# A nanobody against the helical face of a DUF2019 protein

The nanobody covered a largely helical surface of its target, a DUF2019 domain-containing protein from Bacteroidota. One side of this surface offered aromatic and polar side chains, while the other, near the C terminus, mixed small and aliphatic residues with a charged edge. All structures and outcomes described here were computed, and none was checked by experiment.

Target sequence: MTKRLEISRTEIEEKFLQHSVQHGVLYVNGDYKKANKLHKELHNLYNHAKEQREEELFSEMLDNPDEYVKLWAAIFTLKSKPDIAENILKKLSTNSKVKMTASATLHLWKEGKLELLL

Starting nanobody: QVQLQESGGGLVAAGGSLRLSCAASGNVDLIFIMGWYRQAPGKERELVASINSRGGTGYADSVKGRFTISRDNAKNTVYLAMASLKPEDTAVYYCAARLKTLPNLEGRRERDYHYWGQGTQVTVSS

The predicted pose of the binder on its target:
Amino acid sequence: MTKRLEISRTEIEEKFLQHSVQHGVLYVNGDYKKANKLHKELHNLYNHAKEQREEELFSEMLDNPDEYVKLWAAIFTLKSKPDIAENILKKLSTNSKVKMTASATLHLWKEGKLELLL
Amino acid sequence: QVQLQESGGGLVAAGGSLRLSCAASGNVDLIFIMGWYRQAPGKERELVASINSRGGTGYADSVKGRFTISRDNAKNTVYLAMASLKPEDTAVYYCAARLKTLPNLEGRRERDYHYWGQGTQVTVSS
Repeated sequence: MTKRLEISRTEIEEKFLQHSVQHGVLYVNGDYKKANKLHKELHNLYNHAKEQREEELFSEMLDNPDEYVKLWAAIFTLKSKPDIAENILKKLSTNSKVKMTASATLHLWKEGKLELLL
Repeated sequence: QVQLQESGGGLVAAGGSLRLSCAASGNVDLIFIMGWYRQAPGKERELVASINSRGGTGYADSVKGRFTISRDNAKNTVYLAMASLKPEDTAVYYCAARLKTLPNLEGRRERDYHYWGQGTQVTVSS
């Protein structure tokens, strides 16, 4: 049985907010190596939250005004609350600075091709 | 959805040239990377060439200097110009596409691509 590393809900939330915004800026600037590194950190935060039964923090972030935060929060909410997450991705795909990523993510999710991100 | 249609395959003598085309339709604005893979009989698919939305290209070592990938954005079509063809280039060539989702991979692995064409046969005779 692997020993579980505990990190506080507050620390998960703080790192999520920081990393999702940083990822968005790096992605837009074309720094894909650094953006992919932050993706891995975000995925690790997602797994920690799931292991600690705290993944509701991501659905709480869906109302955050920052569009990068909304995007990542919706991605991390897709499995637990698909209807809500899909609606957020749909809104982002029409009028936001992340519209192409949101649209691609939503299309792949609905086609069952998004599993690698979750 | 994205649909990919390859064309331009055929039989060619060693040392000859062919140009493959891959026409994309559907949600083409969402495409980030397009690539060409090939599969010889009894072998796994291997990457031949890729091109991203910013024009950056990549090639397998076995085809560098002989193959060129290019894109015509007005036609949503990617081309593979193949020169100095060898019998070992004989394979089914597949077009593949990856969308602008996260993470942003460079399209080096088969699993990085979300959509695939049916393939076009290239046969190089000795």

Residues are numbered sequentially along each chain, without an antibody numbering scheme. Initially, CDR3 spanned the site, with CDR1, CDR2 and the nanobody's N terminus at its margins. A script chose each replacement and applied it to the running best.

## CDR3 and CDR1 on the helical face

The first design carried L102P in CDR3, and its predicted affinity increased. The binder's Leu102 had rested against the target's His23, Tyr27, Trp72 and Thr101. Proline kept this seat apart from Tyr27. Elsewhere, binder Lys100 lost its backbone hydrogen bond to target Thr101, and binder Arg98 formed a salt bridge with target Glu115. Proline restricts the backbone, so it may have steadied the loop while still supplying a nonpolar surface. L102P was carried forward.

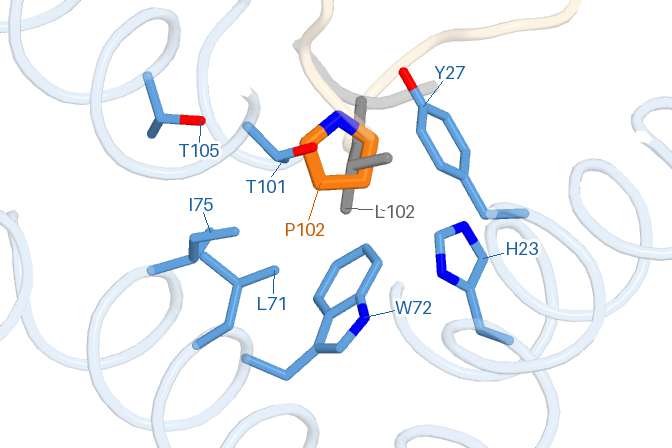
L102P near target His23, Tyr27, Trp72 and Thr101, with the old side chain in gray, the new one in orange and target residues in blue. These views use one predicted model apiece and draw its polar contacts as dashes; the text counts only contacts that most of the models share.

With L30Y in CDR1, the nanobody was expected to be a much weaker binder, and leucine was retained. Leu30 had lain against the target's Met100, Ser103, Ala104 and His107. Tyrosine no longer touched Ala104, although binder Lys100 now reached target Tyr27. The large, polar-tipped ring probably fitted this shallow patch less well than a compact aliphatic group.

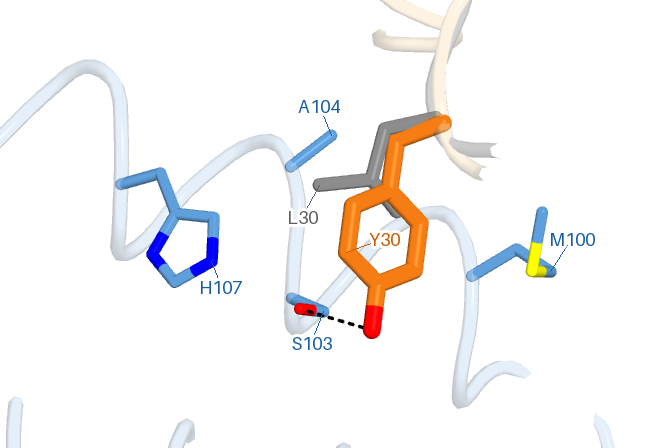
L30Y beside target Met100, Ser103, Ala104 and His107.

R98K, at the start of CDR3, was superior by the score and entered the running best. Lysine gave up the arginine's salt bridge to target Glu115 and found no lasting partner. Further along the loop, binder Thr101 exchanged its contacts with target Thr105 and Leu108 for packing on Ala104, while binder Leu105 and Glu106 met target Tyr32 and Lys33, respectively. The benefit may therefore have come from a resettling of CDR3, for which the salt bridge was dispensable.

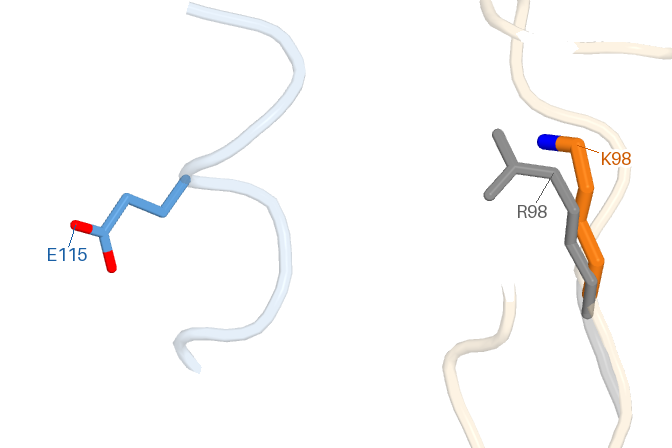
R98K and the target's Glu115.

## The descending side and base of CDR3

Predicted affinity decreased sharply with R109G, which was discarded. Neither arginine nor glycine at this CDR3 position contacted the target consistently. However, the hydrogen bonds from the binder's Asn104 backbone and Glu106 to target Asn36 disappeared, even as the Pro102 backbone gained one to target His23. Arg109 may have supported the loop's shape, a role that a flexible glycine could not fill.

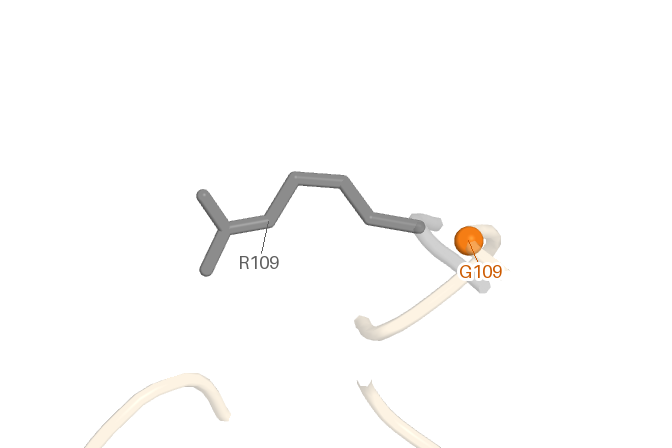
R109G, with no target residue near enough to be drawn.

The design bearing Y115E, at the end of CDR3, was far inferior by the score and was not kept. The binder's Tyr115 had covered target Leu108, Glu111 and Lys113 and hydrogen-bonded to Glu111. Glutamate offered only a salt bridge to Lys113. Binder Gln1 also shifted from target Glu111 to His107, which binder Leu30 no longer touched. An exposed ion pair was apparently a poor substitute for the ring's packing, and a negative charge near Glu111 may have added to the cost.

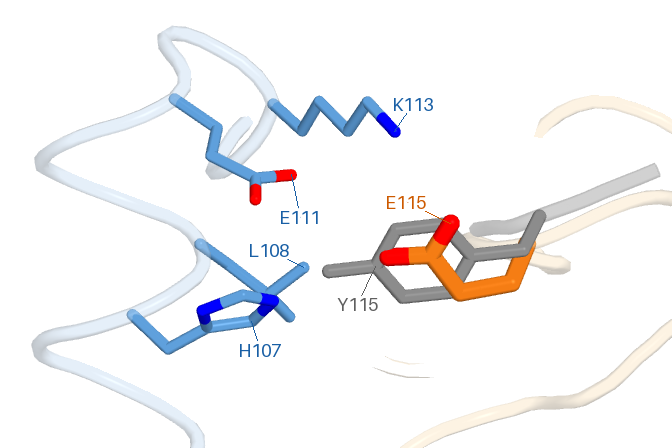
Y115E among target His107, Leu108, Glu111 and Lys113.

R108V in CDR3 gave a design expected to be a weaker binder, so arginine stayed. The binder's Arg108 had sat near the similarly charged target Lys33, and valine removed that pairing without forming a stable contact. Binder Asn104 moved onto target Tyr27 and Tyr32, but binder Leu105 left Tyr27, and its backbone and Glu106 lost their hydrogen bonds to target Asn36. This rearrangement seemed to outweigh any relief of repulsion.

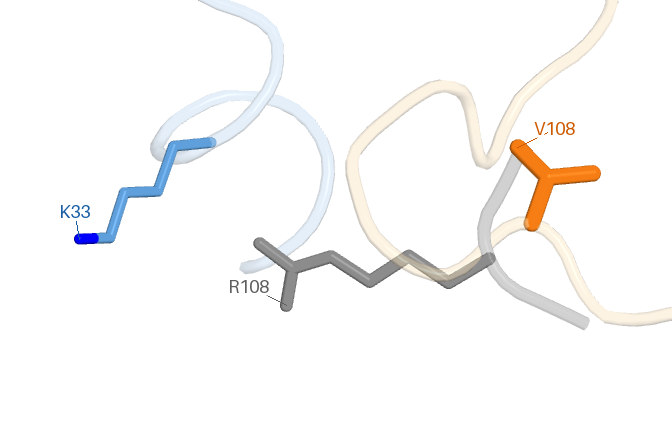
R108V near the target's Lys33.

## The CDR3 tip and the interface margins

Predicted affinity increased with P103S, at the tip of CDR3, and this design became the running best. The binder's Pro103 had touched target His39 and Leu117, whereas serine kept only His39. The neighbouring Pro102, however, gained a backbone hydrogen bond to target His23. Consecutive prolines are very stiff, and exchanging the second for a small residue plausibly let the first settle more favorably.

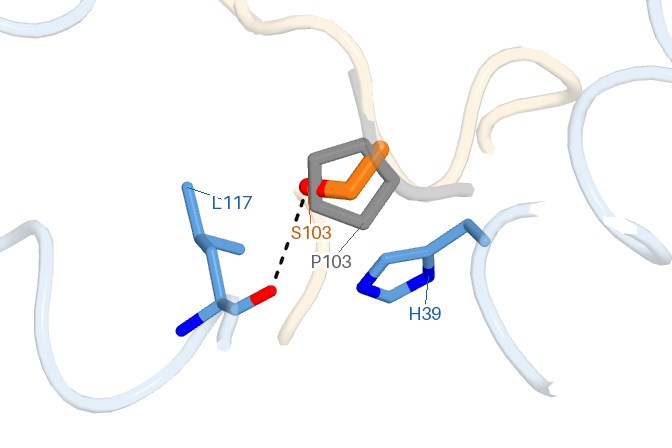
P103S beside target His39 and Leu117.

R54K in CDR2 left the score essentially unchanged and was not adopted. The binder's Arg54 had hydrogen-bonded to target Tyr32 and the backbone of Val28, while lysine merely grazed Tyr32. These peripheral bonds probably contributed little, perhaps because water competes well for exposed polar groups.

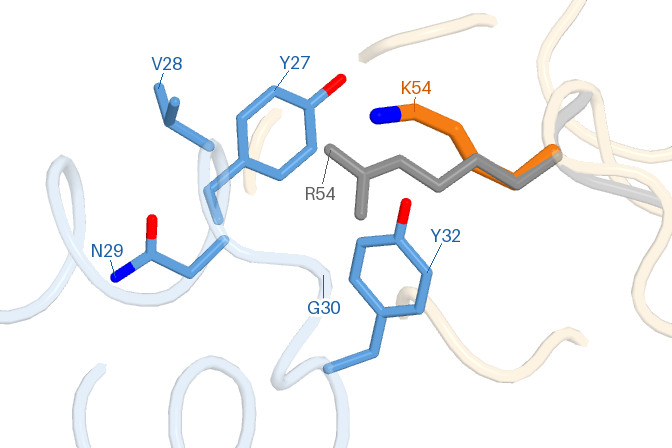
R54K near target Val28 and Tyr32.

Predicted affinity also held steady with R111G in CDR3, and the running best kept its arginine. Neither residue engaged the target persistently, and the only difference was that binder Arg108 approached target Lys33. Unlike position 109, this position tolerated glycine, so a lack of contacts alone did not reveal which side chains were expendable.

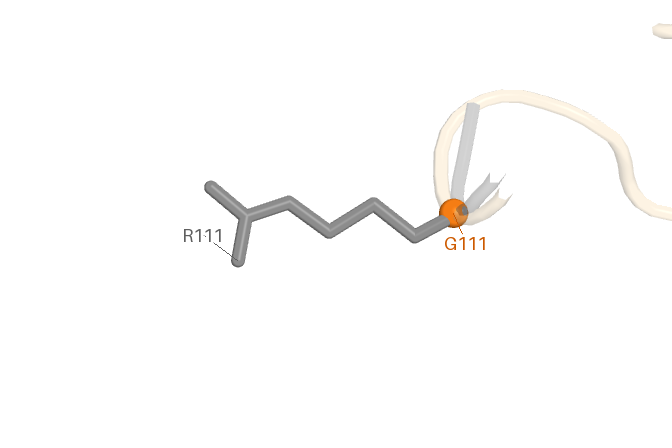
R111G, with no target residue within drawing range.

L30D in CDR1 was inferior by the score and was set aside. The binder's leucine had packed against target Ser103, Ala104 and His107. Aspartate still touched Ala104 and formed hydrogen bonds to Ser103 and His107, but these may not have repaid the cost of stripping water from a charge. Together with the tyrosine result, this suggested a preference for a medium-sized nonpolar side chain.

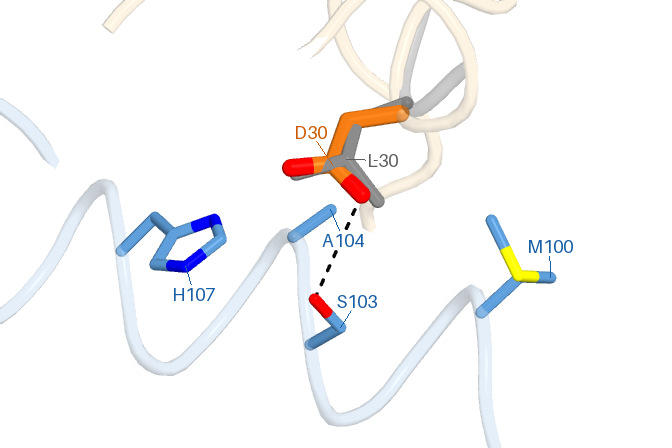
L30D against target Ser103, Ala104 and His107.

Lysine at the CDR3 tip, S103K, decreased predicted affinity, leaving serine in place. It preserved serine's contact with target His39 and additionally reached Leu118, so the contacts did not account for the decline. Possibly a long, charged side chain was costly to confine where a small, neutral one sufficed.

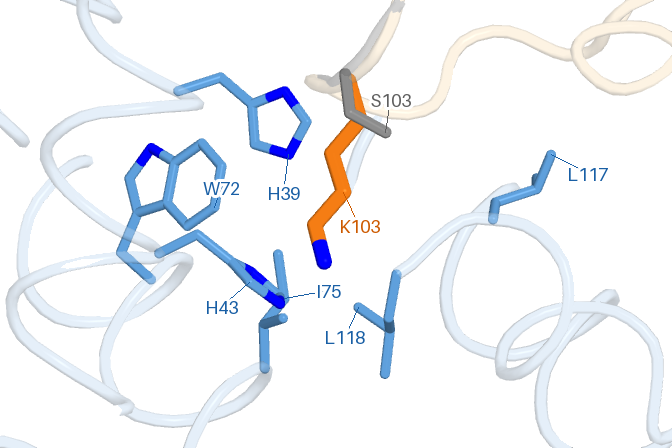
S103K near target His39, Leu117 and Leu118.

## CDR3 between target Ala104 and Asn36

The T101V design was expected to bind about as strongly as the running best and was not taken further. The binder's Thr101 had packed on target Ala104, and valine touched Thr105 as well. The two side chains have nearly the same shape, which suggested that the threonine hydroxyl mattered little here.

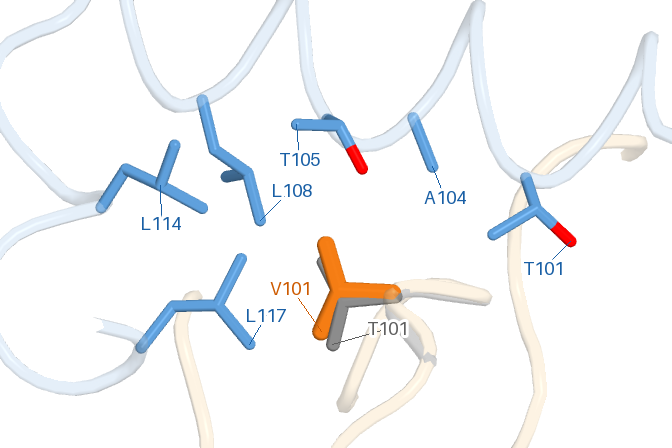
T101V beside target Ala104 and Thr105.

L99F was likewise level by the score, and leucine remained. Phenylalanine reproduced the packing of binder Leu99 on target Ala104 and Leu108, although binder Thr101 lost touch with Ala104. The patch seemed to accommodate a larger hydrophobic group without rewarding it.

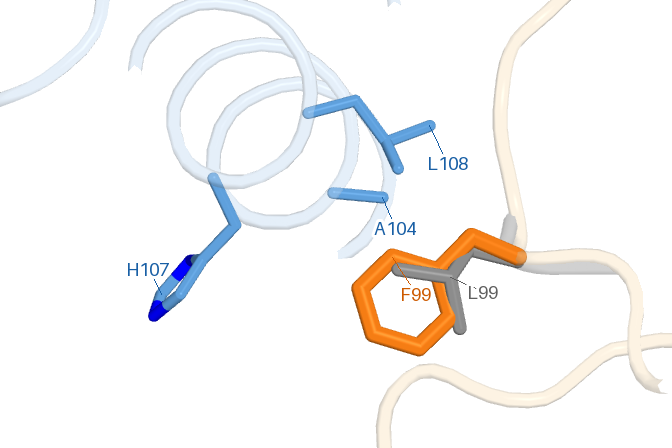
L99F against target Ala104, His107 and Leu108.

After L105G, the nanobody was expected to be a weaker binder, and the replacement was dropped. The binder's Leu105 had lain against target Tyr27 and Tyr32, with its backbone hydrogen-bonded to Asn36. Glycine only brushed Asn36, and binder Leu30 and Thr101 drew away from target Ala104. The leucine probably both covered the aromatic rings and helped seat the loop.

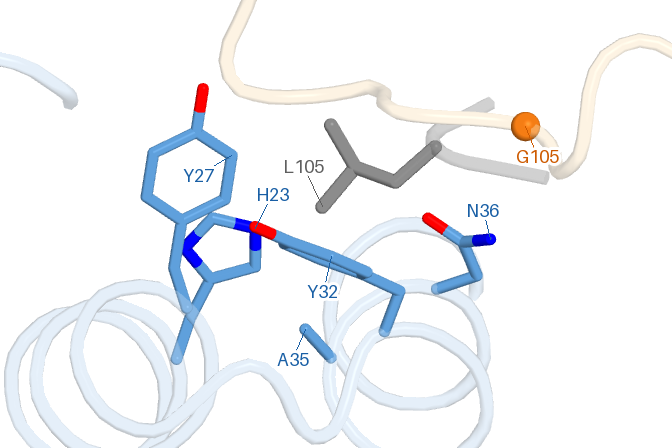
L105G near target Tyr27, Tyr32 and Asn36.

The adjacent replacement, N104G, made no appreciable difference to predicted affinity and was not carried forward. The backbone hydrogen bond from binder Asn104 to target Asn36 gave way to glancing contacts with Asn36 and Leu118. That bond alone thus appeared dispensable, at least with Leu105 still present.

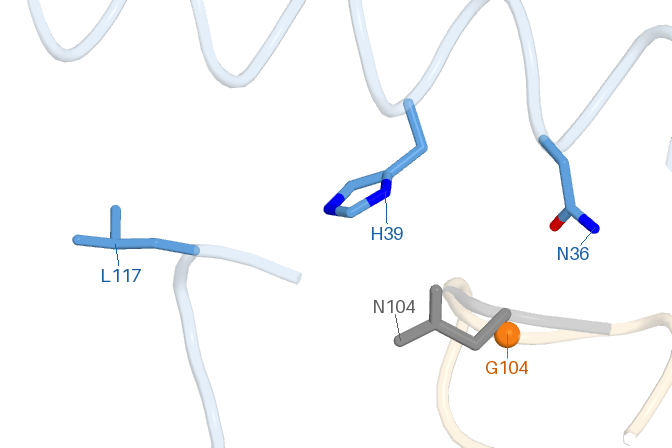
N104G near target Asn36, His39 and Leu117.

L99I produced a large decrease in predicted affinity and was rejected. Unlike the binder's leucine, isoleucine touched target Ala104 without reaching Leu108. Binder Tyr115 also left Leu108, binder Thr101 moved onto it from Ala104, and the Gln1 backbone lost its hydrogen bond to target Glu111. New contacts from binder Asn27 and Lys100 to target His107 and Met100 did not compensate. Since phenylalanine had been tolerated, the likely difficulty was isoleucine's branching next to the backbone.

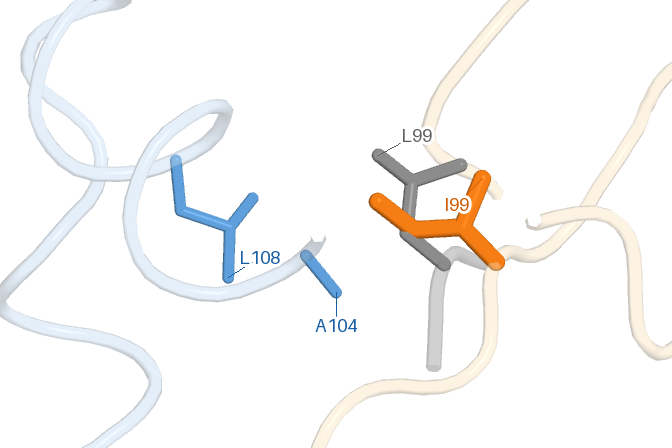
L99I beside target Ala104 and Leu108.

## The resulting interface

The best design overall combined R98K+L102P+P103S. It was far superior to the starting nanobody by the score, and its interface was predicted with confidence.

Final nanobody: QVQLQESGGGLVAAGGSLRLSCAASGNVDLIFIMGWYRQAPGKERELVASINSRGGTGYADSVKGRFTISRDNAKNTVYLAMASLKPEDTAVYYCAAKLKTPSNLEGRRERDYHYWGQGTQVTVSS

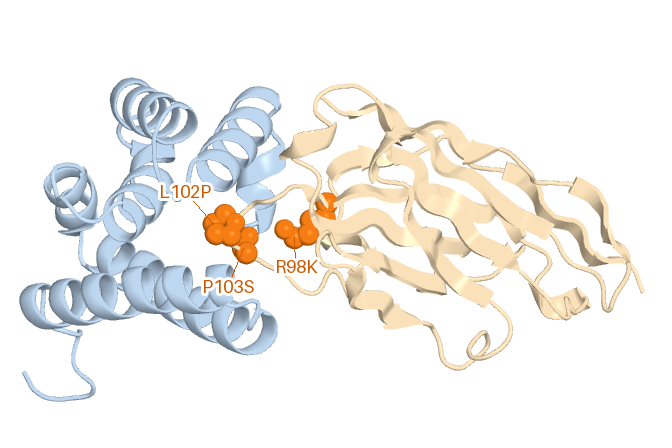
The final complex, with the target in pale blue, the binder in pale orange and side chains that differ from the start as orange spheres.

The predictions favored well-fitted nonpolar packing on both sides of the site. Around target Ala104 and Leu108, this meant leucine at binder position 30, leucine or phenylalanine at 99, and Tyr115 extending to target Glu111 and Lys113. Across the site, binder Leu105 covered target Tyr27 and Tyr32. Between them, the preferred tip placed Pro102 against target Trp72, Ile75 and Thr101, with its backbone bonded to His23, followed by a small serine beside target His39.

Away from direct packing, the predictions preferred lysine at binder position 98 and the retention of Arg108 and Arg109, probably for their effect on loop shape. Positions 54, 101, 104 and 111 each tolerated the one alternative tested. The changes to avoid were tyrosine or aspartate at 30, isoleucine at 99, lysine at 103, glycine at 105 or 109, valine at 108 and glutamate at 115. Where hydrophobic packing was traded for a charged side chain, the new polar bonds did not preserve predicted affinity.